Scientist: The target is a Rieske domain-containing protein from an unclassified Oleiphilus, possibly just one domain of it: MSHYHHVCSLEDLKKAQTLGYEIEDHEGFLVMNNTNVLAYRNSCPHIGMNLEFSENTFLEPDGRYIQCAMHGALFEIDTGLCIHGPCLNQYLEPVQVKVEDDQVLVSI

The starting design is a 79-residue minibinder: QRTRKEKIKAFVAEPSFDMAAALLDAFGIPESEQADYIGIPGEEFARRYRAFKAKFGSPEAVAFRRRRAEKVRRYLRRQ

The predicted pose of the binder on its target:
Amino acid sequence: MSHYHHVCSLEDLKKAQTLGYEIEDHEGFLVMNNTNVLAYRNSCPHIGMNLEFSENTFLEPDGRYIQCAMHGALFEIDTGLCIHGPCLNQYLEPVQVKVEDDQVLVSI
Amino acid sequence: QRTRKEKIKAFVAEPSFDMAAALLDAFGIPESEQADYIGIPGEEFARRYRAFKAKFGSPEAVAFRRRRAEKVRRYLRRQ
Repeated sequence: MSHYHHVCSLEDLKKAQTLGYEIEDHEGFLVMNNTNVLAYRNSCPHIGMNLEFSENTFLEPDGRYIQCAMHGALFEIDTGLCIHGPCLNQYLEPVQVKVEDDQVLVSI
Repeated sequence: QRTRKEKIKAFVAEPSFDMAAALLDAFGIPESEQADYIGIPGEEFARRYRAFKAKFGSPEAVAFRRRRAEKVRRYLRRQ
């Protein structure tokens, strides 16, 4: 049986574009890609550290890739594939996410 | 066995200047010593550090970085 947790409103995510969250021991983040909502575990495949070093900041400056702040690994937004850096060809761990009644929910 | 300073120097050699300075600040390393950790001349460091503080010096940003730096500190201790 799926267990979904509320994270934020869709309106707030659209404004922020990316947003980190913590639910119990689970740390994740949300990313808007056009109209799609995606979620990933907040753990870089390189050494398992959180990706961001500034609150809710998960994209490189041009907004084209997810960037890990520690060593600059770059990930494709849609797939979580590392395309540059020490974890090349490894993946961010995806998290199940849905939008219900304009609210963003994740399954952990 | 590497010293704490040697582990920190190795770790901050890879990140951007802003990330390195943020970590060194959160570790409580004084500005006067950070140039040595990062490995650039002191006058160049002072200029870039001033720019870094102007961009990321808010109390909220500092608090967030301290929480993240504690995780890095635990990681380095295990190395």

What is the site like?

Colleague: Mostly loops. Target F53 meets binder helices 2 and 5, target I47, M49 and M70 offer more hydrophobic surface, and target E27, N50, E52 and H71 offer polar groups. All structures here, and all judgments of a mutation's effect on binding, come from computation rather than measurement.

Scientist: Each step mutates the best design so far, the template. What does L23F do in helix 2?

Colleague: Computed binding goes down. The ring still meets target F53, but the binder shifts and its M19 loses target F53 and M70, suggesting the extra bulk fits poorly.

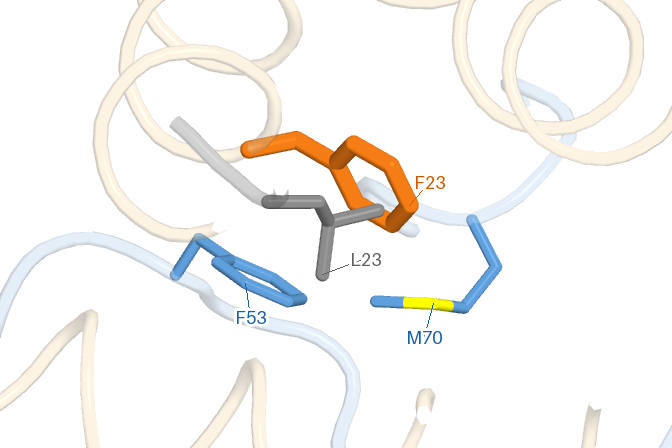
L23F beside target F53 and M70, with the old side chain gray, the new one orange and target residues blue. In every panel, a dashed line is a polar contact in that particular model; only those that persist from model to model count as bonds in the text.

Scientist: And F11Y in helix 1, with A22W in helix 2?

Colleague: The calculation disfavors them. F11 lay against target I47 and M70, and A22 against target F53. The variant cannot be placed reliably, so the cause could be the hydroxyl, the bulky tryptophan or both.

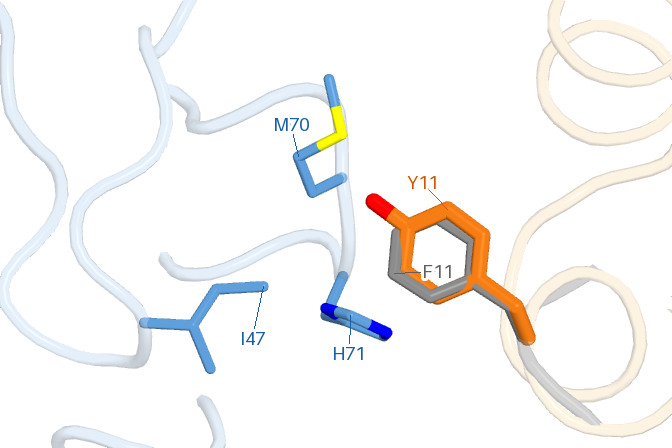
F11Y laid onto the earlier pose, with target I47, M70 and H71.

Scientist: What about F64M and R68Q, in helix 5?

Colleague: They are predicted to weaken binding. Methionine still covers target E52 through E55, but glutamine loses arginine's salt bridge and backbone hydrogen bond to target E52. Either mutation could contribute.

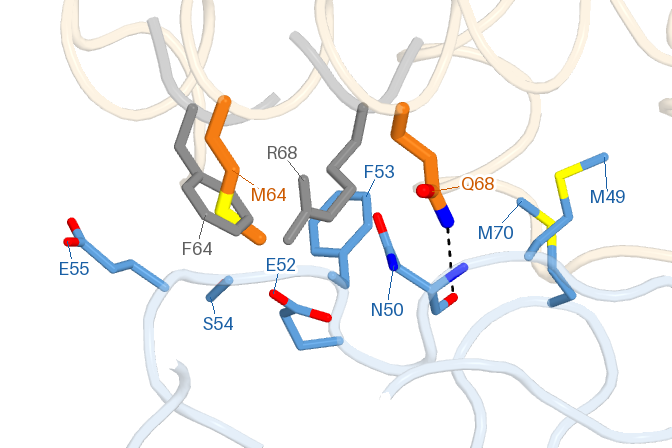
F64M and R68Q with target N50 and E52 through E55.

Scientist: Suppose the step is F64K alone?

Colleague: Computed binding drops sharply, and no dependable pose emerges. Although target E52 and E55 are acidic, a flexible cation apparently cannot replace the ring's broad packing along that loop.

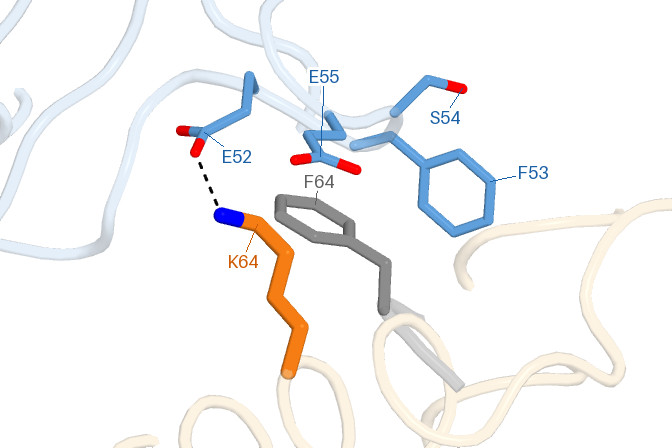
F64K with target E52 through E55.

Scientist: How do A69M and Y75V fare, on the same helix?

Colleague: They make a poorer predicted binder. Binder A69 grazed target F53, while methionine finds no lasting partner. Valine keeps target M49 but loses I47, perhaps for lack of tyrosine's reach.

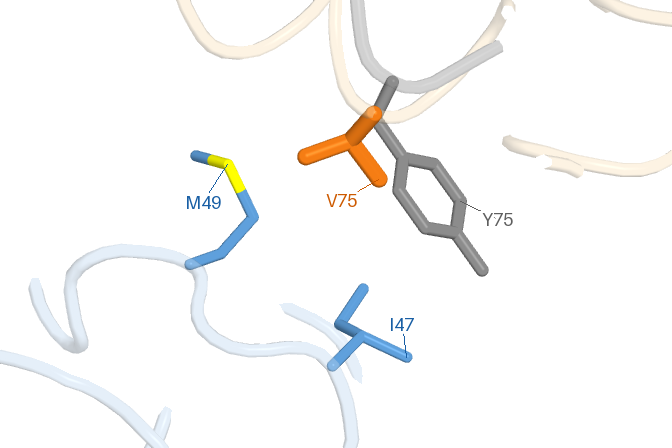
Y75V with target I47 and M49.

Scientist: What comes of L23E with V72L?

Colleague: They are predicted to destabilize the complex greatly. L23 rested on target F53, and V72 in helix 5 brushed target M49 and M70. A charge beside that ring may be costly, but there is no trustworthy pose to check.

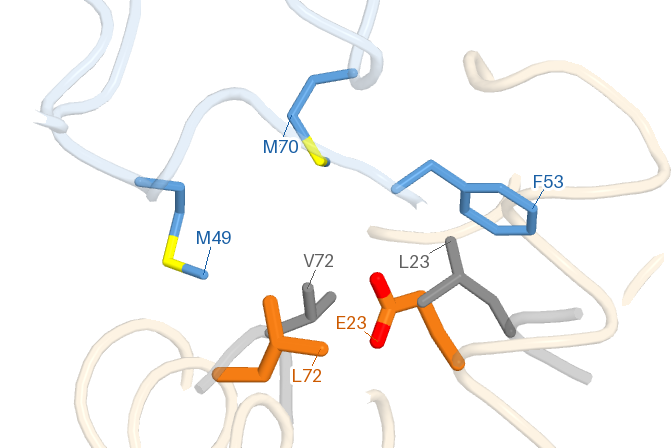
V72L and L23E with target M49, F53 and M70.

Scientist: And P15S, in the loop after helix 1, with F56Y in helix 4?

Colleague: Computed binding rises substantially, and this becomes the template. Proline only skimmed target M70, whereas serine hydrogen-bonds to its backbone, and the backbone of binder F11 gains a hydrogen bond to target H71. Neither ring at 56 steadily contacts the target. A more flexible loop may settle closer, though the mutations' effects cannot be separated.

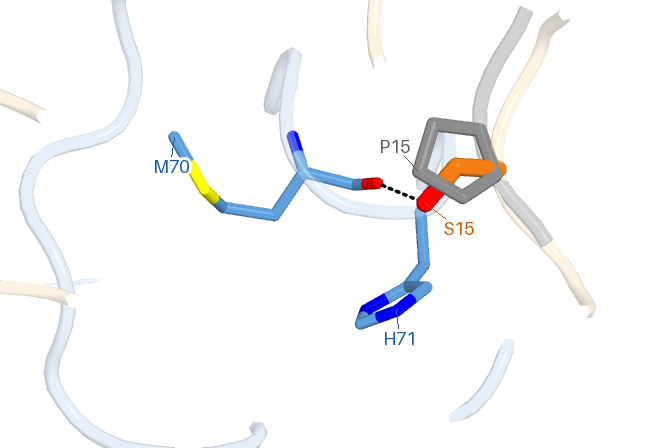
P15S with target M70 and H71.

Scientist: What does A69W do to that template?

Colleague: It is disfavored by the calculation. Alanine's faint contact with target F53 gives way to nothing steady, and binder R68 loses that ring too. The bulk may disturb its neighbors.

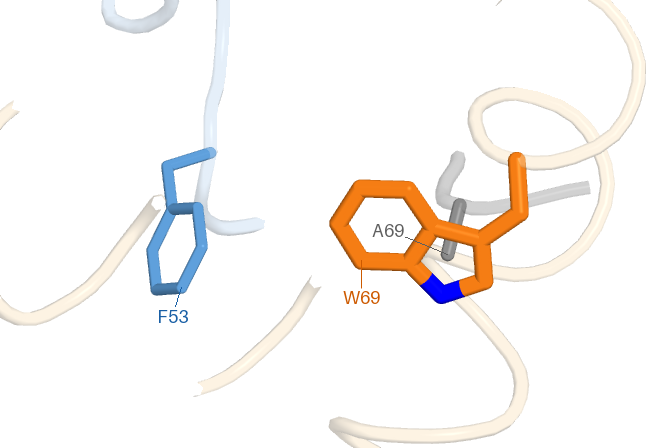
A69W with target F53.

Scientist: And A69K?

Colleague: That is a much poorer predicted binder. Lysine also finds no stable partner, and binder F11 loses its hydrogen bond to target H71. The position seems to suit a small residue, though the contacts hardly explain so large a drop.

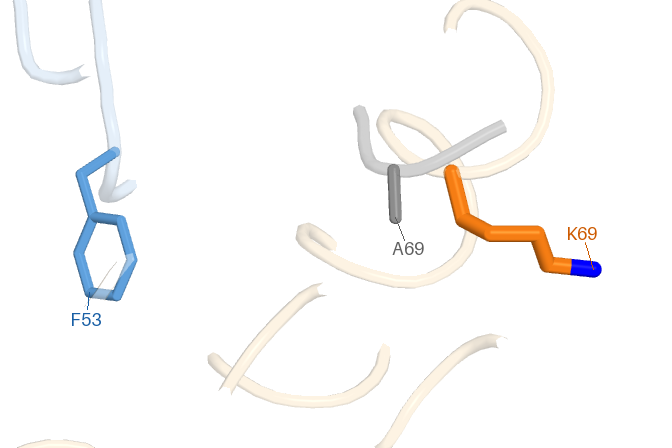
A69K with target F53.

Scientist: What about R65W and K71L in helix 5?

Colleague: They are predicted to weaken binding severely, leaving the pose uncertain. R65 lay against target F53, while K71 made a salt bridge to target E27 and a hydrogen bond to target N50. Leucine can make neither, though tryptophan may share the blame.

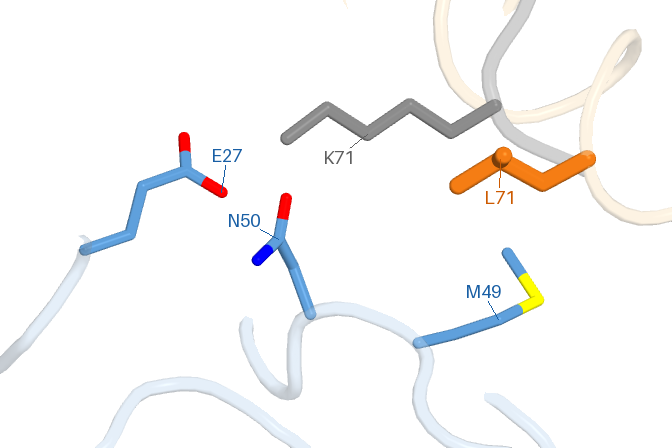
K71L with target E27, M49 and N50.

Scientist: How about E14T in helix 1 with A61Q in helix 5?

Colleague: The calculation favors them, and both carry forward. Threonine touches target H71 less than glutamate did. Glutamine, where alanine had no steady contact, reaches target S54 and hydrogen-bonds to the backbone of target E55, plausibly securing that loop. Binder R65 also gains a hydrogen bond to target S54, while R68 loses its bond to the target backbone.

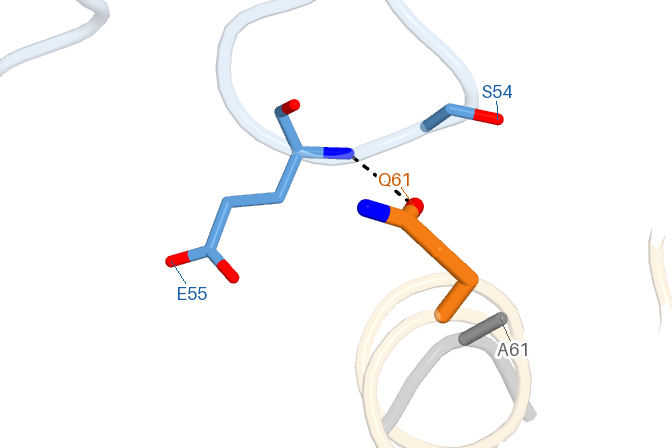
A61Q with target S54 and E55.

Scientist: What if T14E restores the glutamate, alongside R68N?

Colleague: Computed binding falls. Glutamate again lies against target H71, but asparagine, now touching target N50 and M70, gives up target F53 and the E52 salt bridge. Arginine's length or charge may matter.

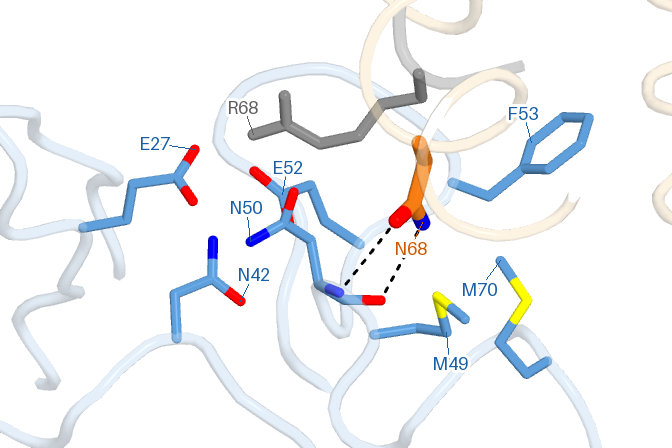
R68N with target N50, E52, F53 and M70.

Scientist: And A22S with F64I?

Colleague: That pair is strongly disfavored by the calculation. Serine keeps alanine's contact with target F53, but isoleucine retains only E55 of the target stretch phenylalanine covered. Its branched shape probably fits poorly, although serine's polarity could also hurt.

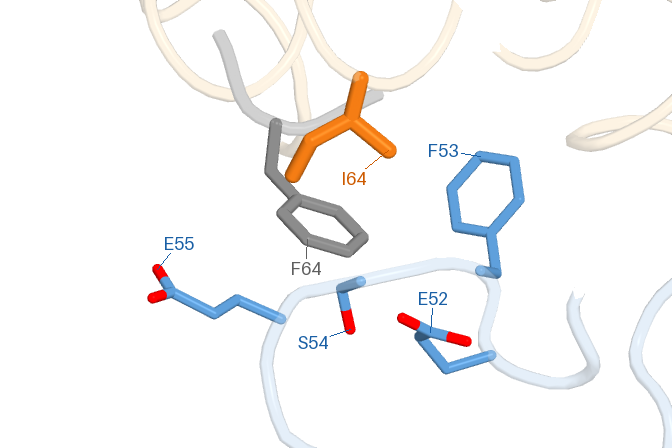
F64I with target E52 through E55.

Scientist: What happens with A22V and F64K?

Colleague: Computed binding plunges, with no credible pose. Both positions previously touched target F53. F64K was very damaging alone on an earlier template, so this says little about valine.

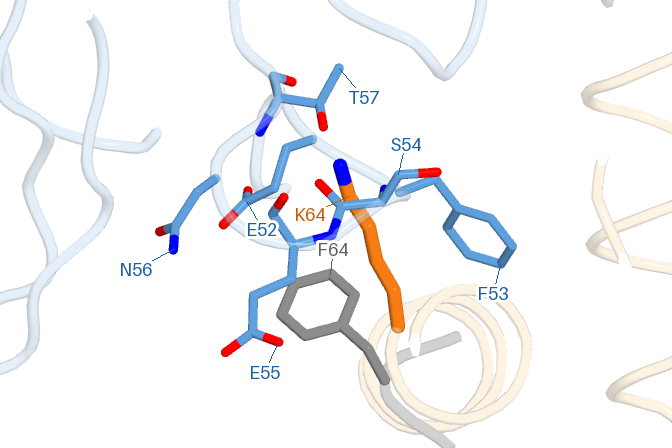
F64K laid onto the earlier pose, with target E52 through T57.

Scientist: What does F11L do?

Colleague: It is predicted to destabilize the complex markedly. Leucine keeps target M70 but loses I47 and H71, including the backbone hydrogen bond. Spanning those residues seems to take the ring's size and shape, beyond mere hydrophobicity.

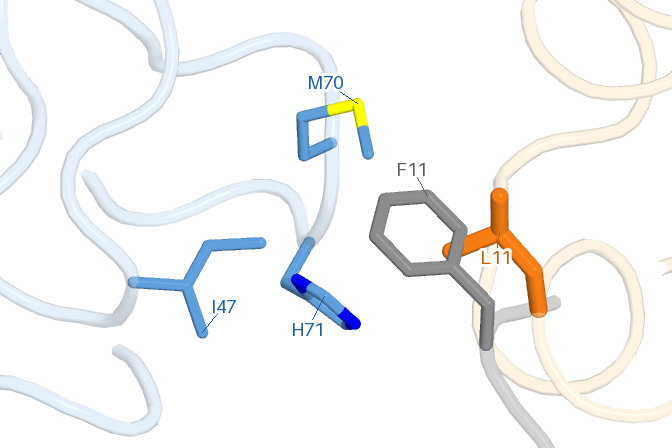
F11L with target I47, M70 and H71.

Scientist: And R65D?

Colleague: It is predicted to strengthen binding and joins the template. Aspartate only grazes target F53 and loses arginine's hydrogen bond to target S54, and binder R68 loses its salt bridge. However, binder D18 and Y56 meet target F53 as L23 leaves it, and T14 hydrogen-bonds to target H71. That rearrangement may compensate, but the contacts give no clear explanation.

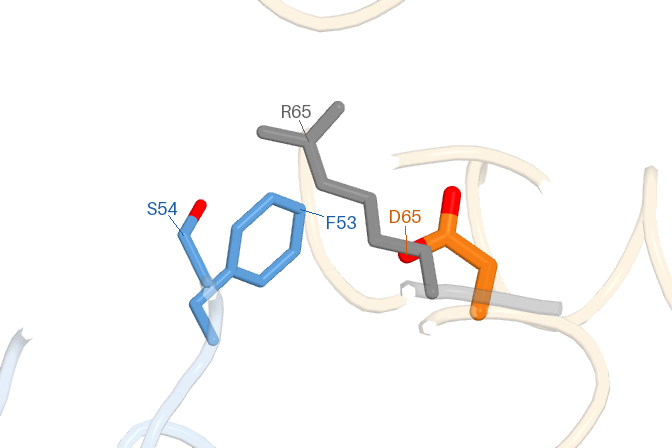
R65D with target F53 and S54.

Scientist: How does F64Y fare?

Colleague: It gives a poorer predicted binder. Tyrosine preserves the packing along target E52 through E55 and adds a hydrogen bond to E52, so the contacts don't explain this. Stripping water from the hydroxyl might cost more than the bond returns.

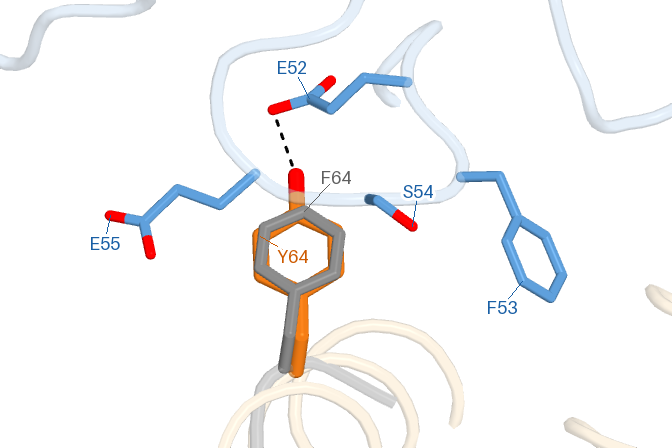
F64Y with target E52 through E55.

Scientist: And M19V in helix 2, with K71R?

Colleague: Computed binding goes down. Valine still touches target F53, A69 and M70, and arginine keeps lysine's bonds to target E27 and N50. With the partners unchanged, the cause is unclear.

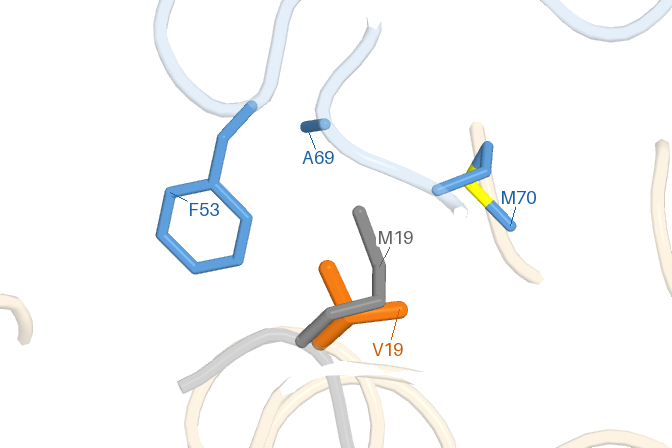
M19V with target F53, A69 and M70.

Scientist: Which design is best overall?

Colleague: The one carrying E14T, P15S, F56Y, A61Q and R65D, a far better predicted binder than the start, with a confidently modelled interface: QRTRKEKIKAFVATSSFDMAAALLDAFGIPESEQADYIGIPGEEFARRYRAFKAKYGSPEQVAFDRRRAEKVRRYLRRQ

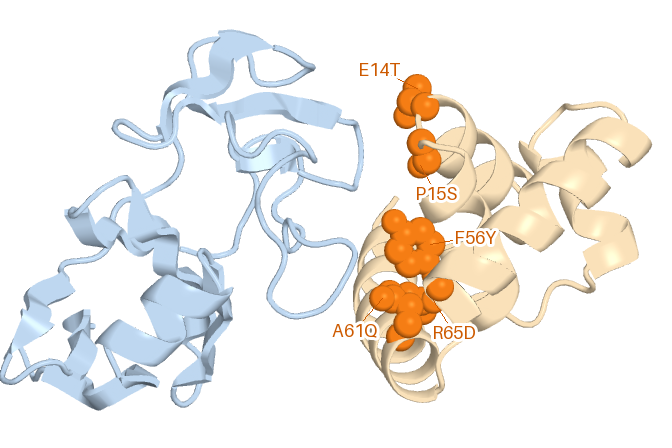
The final complex, with the target pale blue, the binder pale orange and side chains that differ from the start as orange spheres.

Scientist: So what does this target want from a binder?

Colleague: The predictions favor hydrophobic packing edged with hydrogen bonds. They prefer phenylalanine at binder 11, across target I47, M70 and H71, and at 64, along target E52 through E55. Binder M19 and a small A22 meet target F53, Y75 covers target I47 and M49, K71 pairs with target E27, and the long R68 reaches the target backbone.

They also favor S15 with Y56, and T14 with Q61, each judged as a pair, plus aspartate at 65. They disfavor enlarging binder 69, phenylalanine at 23, leucine at 11, and lysine or even tyrosine at 64. Shortening 68 or 75, or putting a charge at 23, looks unfavorable too, though that evidence comes only from paired mutations.